Interviewer: The target is a WXG100 family type VII secretion target from Pseudoclavibacter: MMQGGNPEDMERVKTVIETERGEVEQAMRALQAQVDSLIPDIWNGPDADAFVAEFNGDVVSRFEAVLQDMETAANELGRNAEEQRMTSAS

The starting antibody Fv, with VH and VL each numbered sequentially, is: VH: QVQLQESGPGLVKPSQTLSLTCTVSAYSITGKYSWNWIRQHPGKGLEWIGYIDGEGLILYNPSLKSRVTISRDTSKNQFSLKLSSVTAADTAVYYCARLDKTRGVDSWGQGTTLTVSS VL: DIQMTQSPSSLSASVGDRVTITCRASQNISRLVAWYQQKPGKVPKPLIYSASRLQSGVPSRFSGSGSGTDFTLTISSLQPEDVATYFCHQYYRSPFTFGAGTKLELK

Backbone model:
């Protein structure tokens, strides 16, 4: 097993992660908008307000944490690709 | 009634790491709320730093994410903030706060002043 | 990020006046807005949640309204103890953000 990586492939994967992160966020915001549309016209009252707030506080927050992890992974991959280039260029 | 109390240093030198702990009484930090760090800058601005919730899910303000770590110790009913590489811009009153998904922040700590000075 | 534009930044009013403070969100935040009162040297105190719901122990002269992007805090008849800075806060989408505050003073 050789150590290191191919920086061009690492950057390609980084770009895929960034693109898919954008798609995940778009889908999550569309879902969030659907849930928000429940109040007040479809469902009205304190229970409805609580459901919408809990959805935003539970489900949405888990997606937002995943999005932050995807960003961290993409950034880490970019740093590793740059380090690999510097090693190869010397 | 839930009580939150911040503890940590009042003065930190530039480039050092700020470490704050919030001790929570009368309610378990593993309950249904999120446990937040919020700071108030001189000139009255409030900035949300991040939270850890009852299940241990962590979320950071993207503007601070590269320098911030939030953690908890459930056996002591405490949650903590570490902010690395501080500058004068990090001078603020730091609050821990309990946030309810429907009611927003319903309890604030007393706040602790951090000054970043050489 | 969702910006909360709060206005006015300060105002003066007399005891008994009706006071209105507004926040505008840069995008739809449903009704997930809270309002806080902060007196000098004190921690913020919760007033309103879910745009219009009164926190326990808050006098009925305080009210909130709005949904979507435009939100209002109203004090129906100002009392001397209402002198404070007021903040709006959205907890709809991270990063959670606050308005810049409205400093309310007596004339």
């Amino acid at each position: 097993m050789m150590q290191g990586g191919n920086p061009e492939d690492m950057e390609r994967v980084k770009t895929v992660i960034e693109t898919e992160r954008g798609e995940v966020e778009q889908a999550m915001r569309a879902l969030q908008a659907q849930v928000d549309s429940l109040i007040p016209d479809i469902w009205n009252g304190p229970d409805a307000d609580a459901f919408v707030a809990e959805f935003n506080g539970d489900v949405v927050s888990r997606f937002e944490a995943v999005l932050q992890d995807m960003e961290t992974a993409a950034n880490e991959l970019g740093r590793n690709a740059e380090e690999q280039r510097m090693t190869s260029a010397s | 009634q839930v009580q939150l109390q911040e503890s940590g240093p009042g003065l930190v030198k530039p480039s050092q790491t700020l470490s704050l702990t919030c001790t929570v009484s009368a309610y378990s930090i593993t309950g249904k709320y999120s446990w937040n760090w919020i700071r108030q800058h001189p000139g009255k601005g409030l900035e949300w730093i991040g939270y850890i919730d009852g299940e241990g899910l962590i979320l950071y303000n993207p503007s601070l994410k590269s320098r911030v770590t939030i953690s908890r110790d459930t056996s002591k009913n405490q949650f903590s903030l570490k902010l690395s590489s501080v500058t004068a811009a990090d001078t603020a009153v730091y609050y821990c706060a309990r946030l309810d998904k429907t009611r927003g922040v319903d309890s604030w700590g007393q706040g602790t002043t951090l000054t970043v000075s050489s | 990020d969702i910006q909360m534009t709060q206005s006015p930044s300060s105002l003066s009013a007399s005891v008994g006046d009706r006071v209105t403070i507004t926040c505008r969100a840069s995008q739809n935040i449903s009704r997930l807005v809270a309002w806080y009162q902060q007196k000098p040297g004190k921690v913020p105190k919760p007033l309103i949640y879910s745009a219009s719901r009164l926190q326990s122990g808050v006098p009925s002269r305080f009210s909130g309204s709005g949904s979507g992007t435009d939100f209002t805090l109203t004090i129906s008849s100002l009392q001397p103890e209402d002198v404070a800075t007021y903040f709006c806060h959205q907890y709809y989408r991270s990063p959670f953000t606050f308005g810049a505050g409205t400093k309310l003073e007596l004339k």

Designer: All structures and binding effects here are computed predictions, with no laboratory measurement behind them.

Interviewer: What does VH T102W, in CDR-H3, do?

Designer: It is predicted to be neutral. Threonine rests against the target's A50 and A53, and tryptophan keeps both while reaching P46. There seems to be room for the ring but little reward for it, so T102 stays.

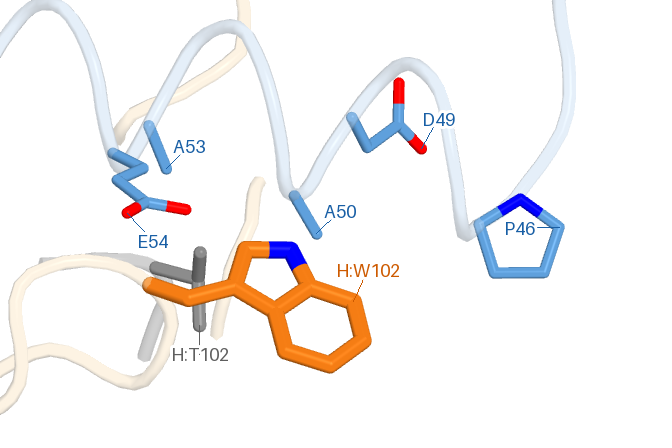
VH T102W near target P46, D49, A50, A53 and E54, with the old side chain gray, the new one orange and target residues blue. Dashes in these pictures mark polar contacts in a single prediction; the text follows the consensus of the predictions, so the two can differ.

Interviewer: And VH Y60F, in CDR-H2?

Designer: The computed effect is neutral. This position hydrogen bonds to target Q68 through its backbone, which needs no tyrosine hydroxyl. Phenylalanine adds packing against Q68, but VH L59 and K65 lose theirs, and K65 loses a hydrogen bond to target T72. The changes may cancel out, and Y60 is retained.

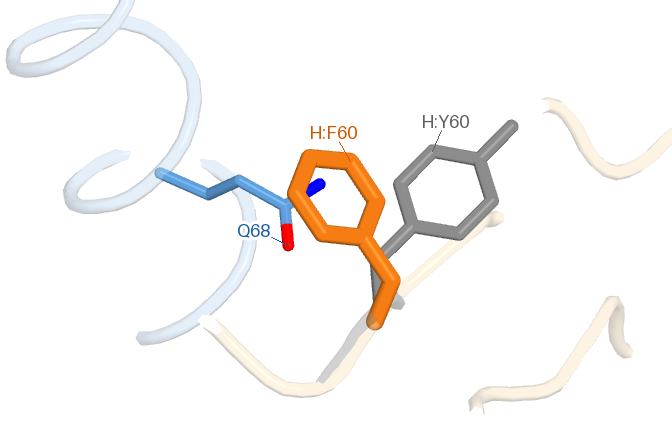
VH Y60F beside target Q68.

Interviewer: What about its neighbor, with VH L59N?

Designer: That is predicted to be strongly deleterious. Leucine lies against E64, A65 and Q68 on a target helix, while the asparagine mutant yields no reliable model of the complex. I infer that this spot needs nonpolar bulk, which a polar amide cannot supply.

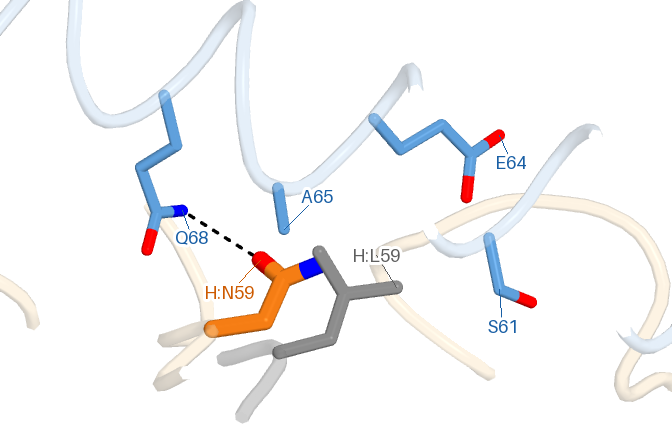
VH L59N with target S61, E64, A65 and Q68.

Interviewer: Suppose VH L59D is paired with VL L32T, in CDR-L1.

Designer: The pair is computed to be highly unfavorable, and the binding arrangement is again uncertain. It removes the same leucine plus another that covers target A53 and N56. Aspartate could also be repelled by target E64, but I can't divide the blame between the mutations. Both leucines stay.

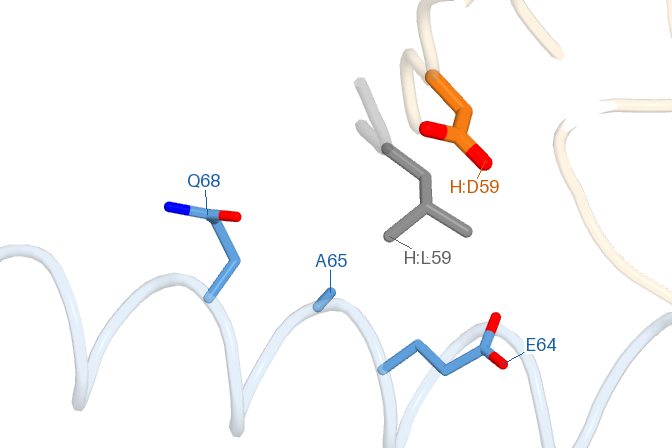
VH L59D with target E64, A65 and Q68.

Interviewer: How does VL S30N, also in CDR-L1, fare?

Designer: It is predicted to be beneficial and becomes the best design so far. Serine sits against target D36, whereas asparagine only grazes D36, I39 and V52. Such faint contacts don't explain the gain.

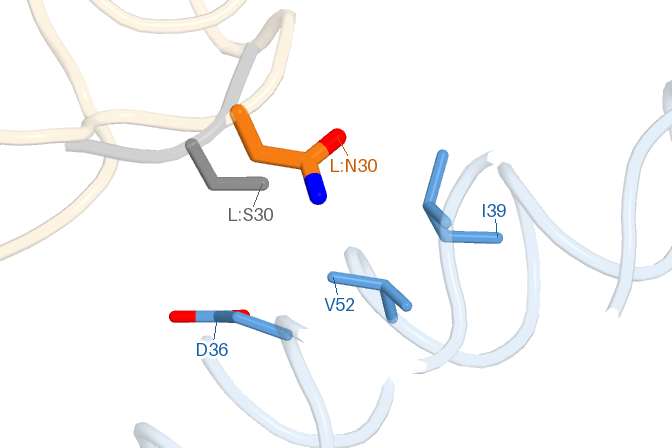
VL S30N among target D36, I39 and V52.

Interviewer: On that background, what about VH L57W in CDR-H2 with VL Y92N in CDR-L3?

Designer: Together they are computed to be favorable, and both join the best design so far. Tryptophan keeps leucine's contacts with target R62 and A65 and extends to V66, a plausible fit for a broad nonpolar ring. At VL 92, tyrosine lies against target Q32, D36 and N56 and hydrogen bonds to D36. Asparagine gives up the packing, keeps a bond to D36, and bonds to Q32 through both side chain and backbone. VL R31 also gains a hydrogen bond to target N44. Either mutation, or both, could account for the improvement.

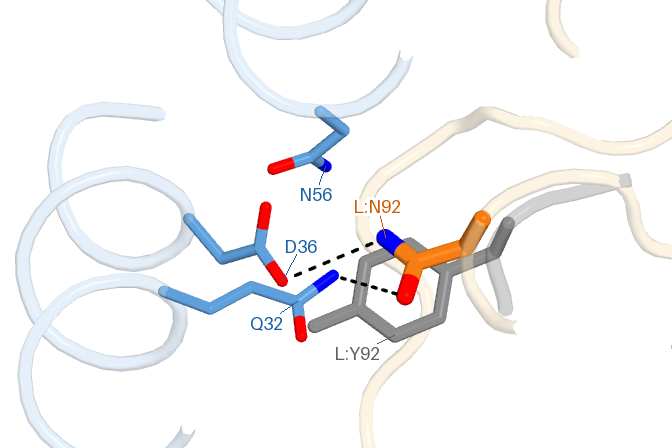
VL Y92N with target Q32, D36 and N56.

Interviewer: What happens with VH L59T plus VH Y60F?

Designer: The prediction is strongly deleterious, so neither is kept. The shorter threonine merely brushes target E64, A65 and Q68, where leucine fits closely. Phenylalanine again keeps the backbone bond and leans on Q68, while VH K65 loses its Q68 packing and T72 bond. Since Y60F alone is neutral in the starting design, losing leucine is the likelier cause.

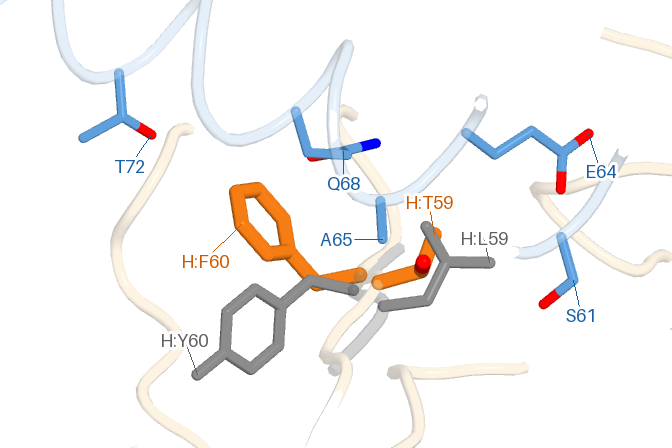
VH L59T and Y60F with target S61, E64, A65, Q68 and T72.

Interviewer: And removing a CDR-L3 side chain with VL S94G?

Designer: It is computed to be unfavorable, and serine stays. In the best design so far, serine only skims target R29 and E64. Glycine makes a backbone hydrogen bond to E64, but VH L59 loses contact with target A65 and VL R31 loses its bond to N44. Glycine's flexibility may unsettle the loop and the wider fit.

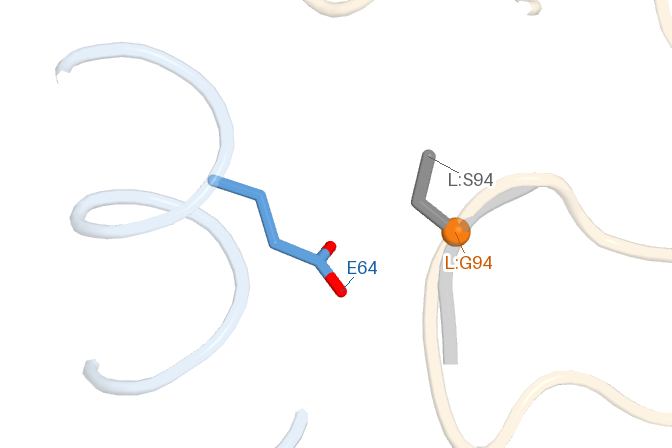
VL S94G beside target E64.

Interviewer: What does VL R93S do next door?

Designer: It is predicted to be neutral and isn't carried forward. Arginine lies against target R29, so serine removes a close pairing of positive charges, but makes no stable contact itself. VL N92 trades its bonds to target Q32 for one to N56, and VL R31 loses the N44 bond. Those losses may offset any electrostatic relief.

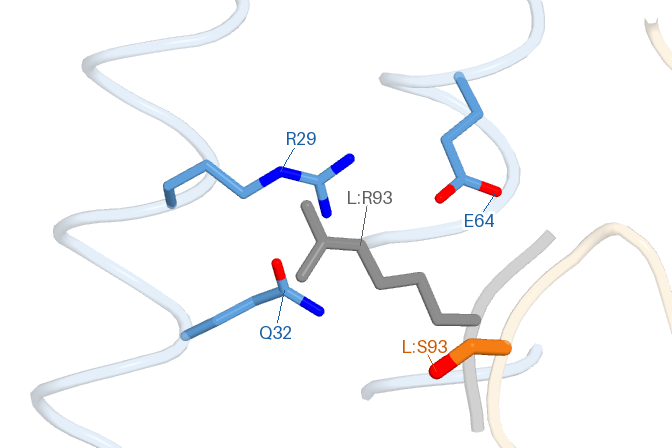
VL R93S with target R29, Q32 and E64.

Interviewer: How about VH E55K with VH I58L, both in CDR-H2?

Designer: This mutant is predicted to be deleterious and is dropped. Glutamate forms a salt bridge with target R62, and lysine puts a like charge there instead. Either side chain at VH 58 has only marginal contact with target A65. The charge reversal is the natural suspect, though the pair doesn't isolate it.

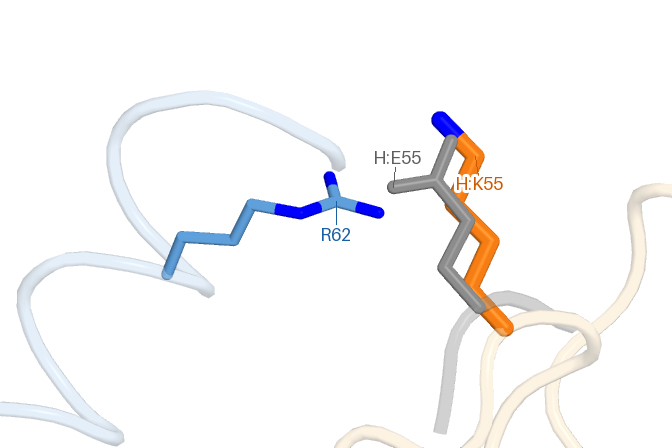
VH E55K beside target R62.

Interviewer: Back in CDR-L1, what about VL N30A?

Designer: The computed effect is favorable, making this the best design so far. By this stage asparagine lies against target D36 and I39 and hydrogen bonds to the D36 backbone. Alanine keeps the packing without that bond, and VL S94 gains a backbone bond to target E64. A methyl group may sit more comfortably beside nonpolar I39, with no amide to strip of water.

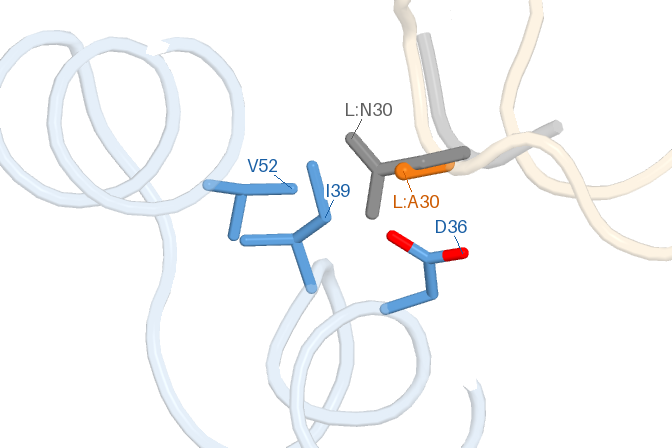
VL N30A among target D36, I39 and V52.

Interviewer: With that alanine in place, how does VL R93S behave?

Designer: Once more it is predicted to be neutral. Arginine is still near target R29, but now rests on Q32 and forms a salt bridge with D36. Serine replaces all this with a hydrogen bond to Q32, while VL N92 loses its backbone bond there. Arginine's attractions and repulsion may roughly balance, and it stays.

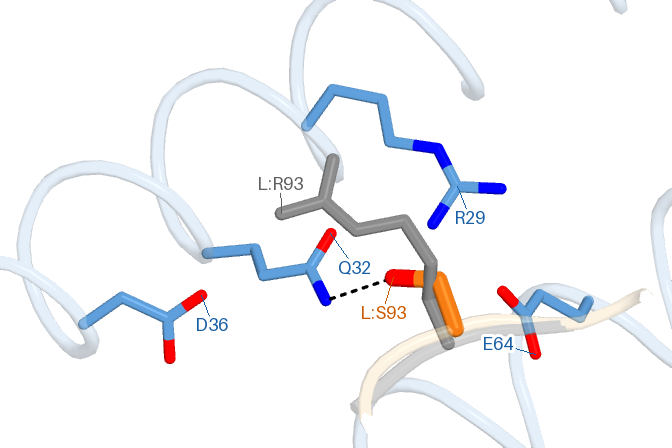
VL R93S with target R29, Q32, D36 and E64.

Interviewer: What about VL L32W together with VL S94G?

Designer: They are computed to be highly unfavorable, and neither is adopted. Leucine covers target A53 and N56. Tryptophan leaves N56, contacts I39, V52 and A53, and hydrogen bonds to D36. Glycine keeps the backbone bond to target E64. Elsewhere VL R53 gains a salt bridge to target D49, but VH K65 loses one to E71, VH L59 loses contact with A65, and VH K101 shifts its packing from D58 to A53. S94G alone is unfavorable on an earlier background, and the bulky ring may add to the damage by shifting the antibody.

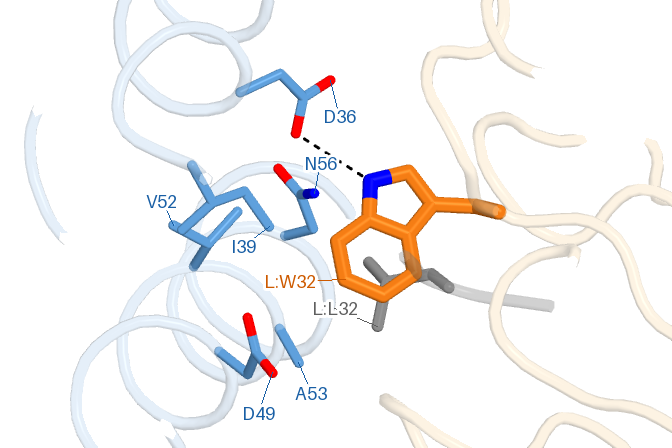
VL L32W with target D36, I39, D49, V52, A53 and N56.

Interviewer: And VH D53I, in CDR-H2, with VH Y60F?

Designer: That combination is predicted to be deleterious, so it is set aside. Aspartate just reaches target R62, while isoleucine has no lasting target contact. Phenylalanine keeps the backbone bond and packs against target Q68 as before, but VH W57 loses contact with R62 and VH K65 loses its bond to the Q68 backbone. Given the earlier neutral Y60F, I suspect that removing a negative charge near R62 matters, or that aspartate helps shape the loop.

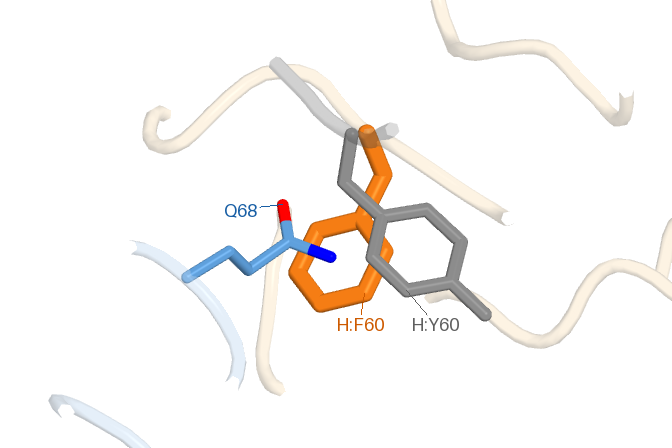
VH Y60F beside target Q68.

Interviewer: What does VH Y51T, in the same loop, do?

Designer: It comes out neutral in the prediction, and tyrosine stays. The ring only grazes target S61, and threonine makes no consistent contact. VH K65 loses its bond to the target's Q68 backbone at no evident cost. The ring seems to contribute little directly.

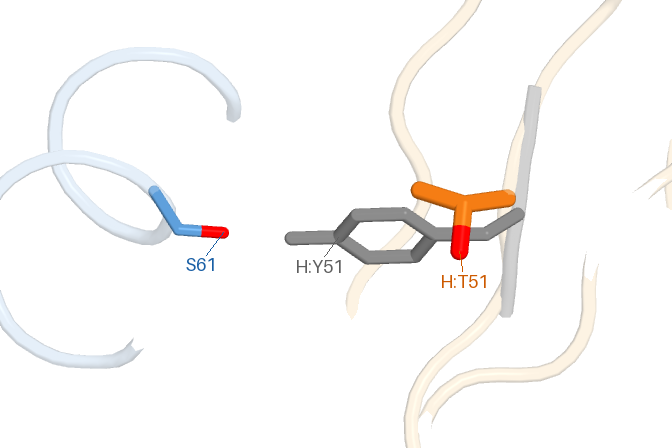
VH Y51T beside target S61.

Interviewer: Which design is best overall?

Designer: The one carrying VH L57W, VL S30A (by way of asparagine) and VL Y92N. It is predicted to be far more favorable than the start, with a confidently modelled interface. Its sequence is: VH: QVQLQESGPGLVKPSQTLSLTCTVSAYSITGKYSWNWIRQHPGKGLEWIGYIDGEGWILYNPSLKSRVTISRDTSKNQFSLKLSSVTAADTAVYYCARLDKTRGVDSWGQGTTLTVSS VL: DIQMTQSPSSLSASVGDRVTITCRASQNIARLVAWYQQKPGKVPKPLIYSASRLQSGVPSRFSGSGSGTDFTLTISSLQPEDVATYFCHQYNRSPFTFGAGTKLELK

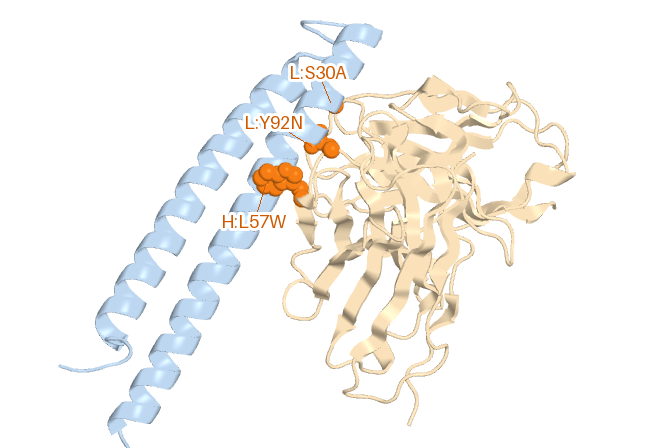
The final complex, with the target pale blue, the binder pale orange and side chains that differ from the start as orange spheres.

Interviewer: So what does this target want from a binder?

Designer: The predictions favor nonpolar cover along the target helix from R62 to Q68. Leucine at VH 59 has the strongest support, since every mutant replacing it with a polar residue fares far worse. Beside it, they favor tryptophan at VH 57, along with asparagine at VL 92 to hydrogen bond with target Q32 and D36, though these are supported only as a pair. Small, nonpolar alanine is preferred at VL 30, against target D36 and I39, and leucine remains the choice at VL 32.

Complementary charges surround this packing in the model: VH E55 meets target R62, VH K101 meets D58, VH K65 meets E71, and VL R31 meets D49. Of these, only E55 is mutated, and never alone. VH 51, 60 and 102 and VL 93 each tolerate the single substitution tried.

The predictions argue against polar side chains at VH 59 and glycine at VL 94. Less certainly, they disfavor a bulky ring at VL 32 and the loss of acidic residues near target R62. An added contact is no guarantee of better predicted binding, especially when others are lost elsewhere.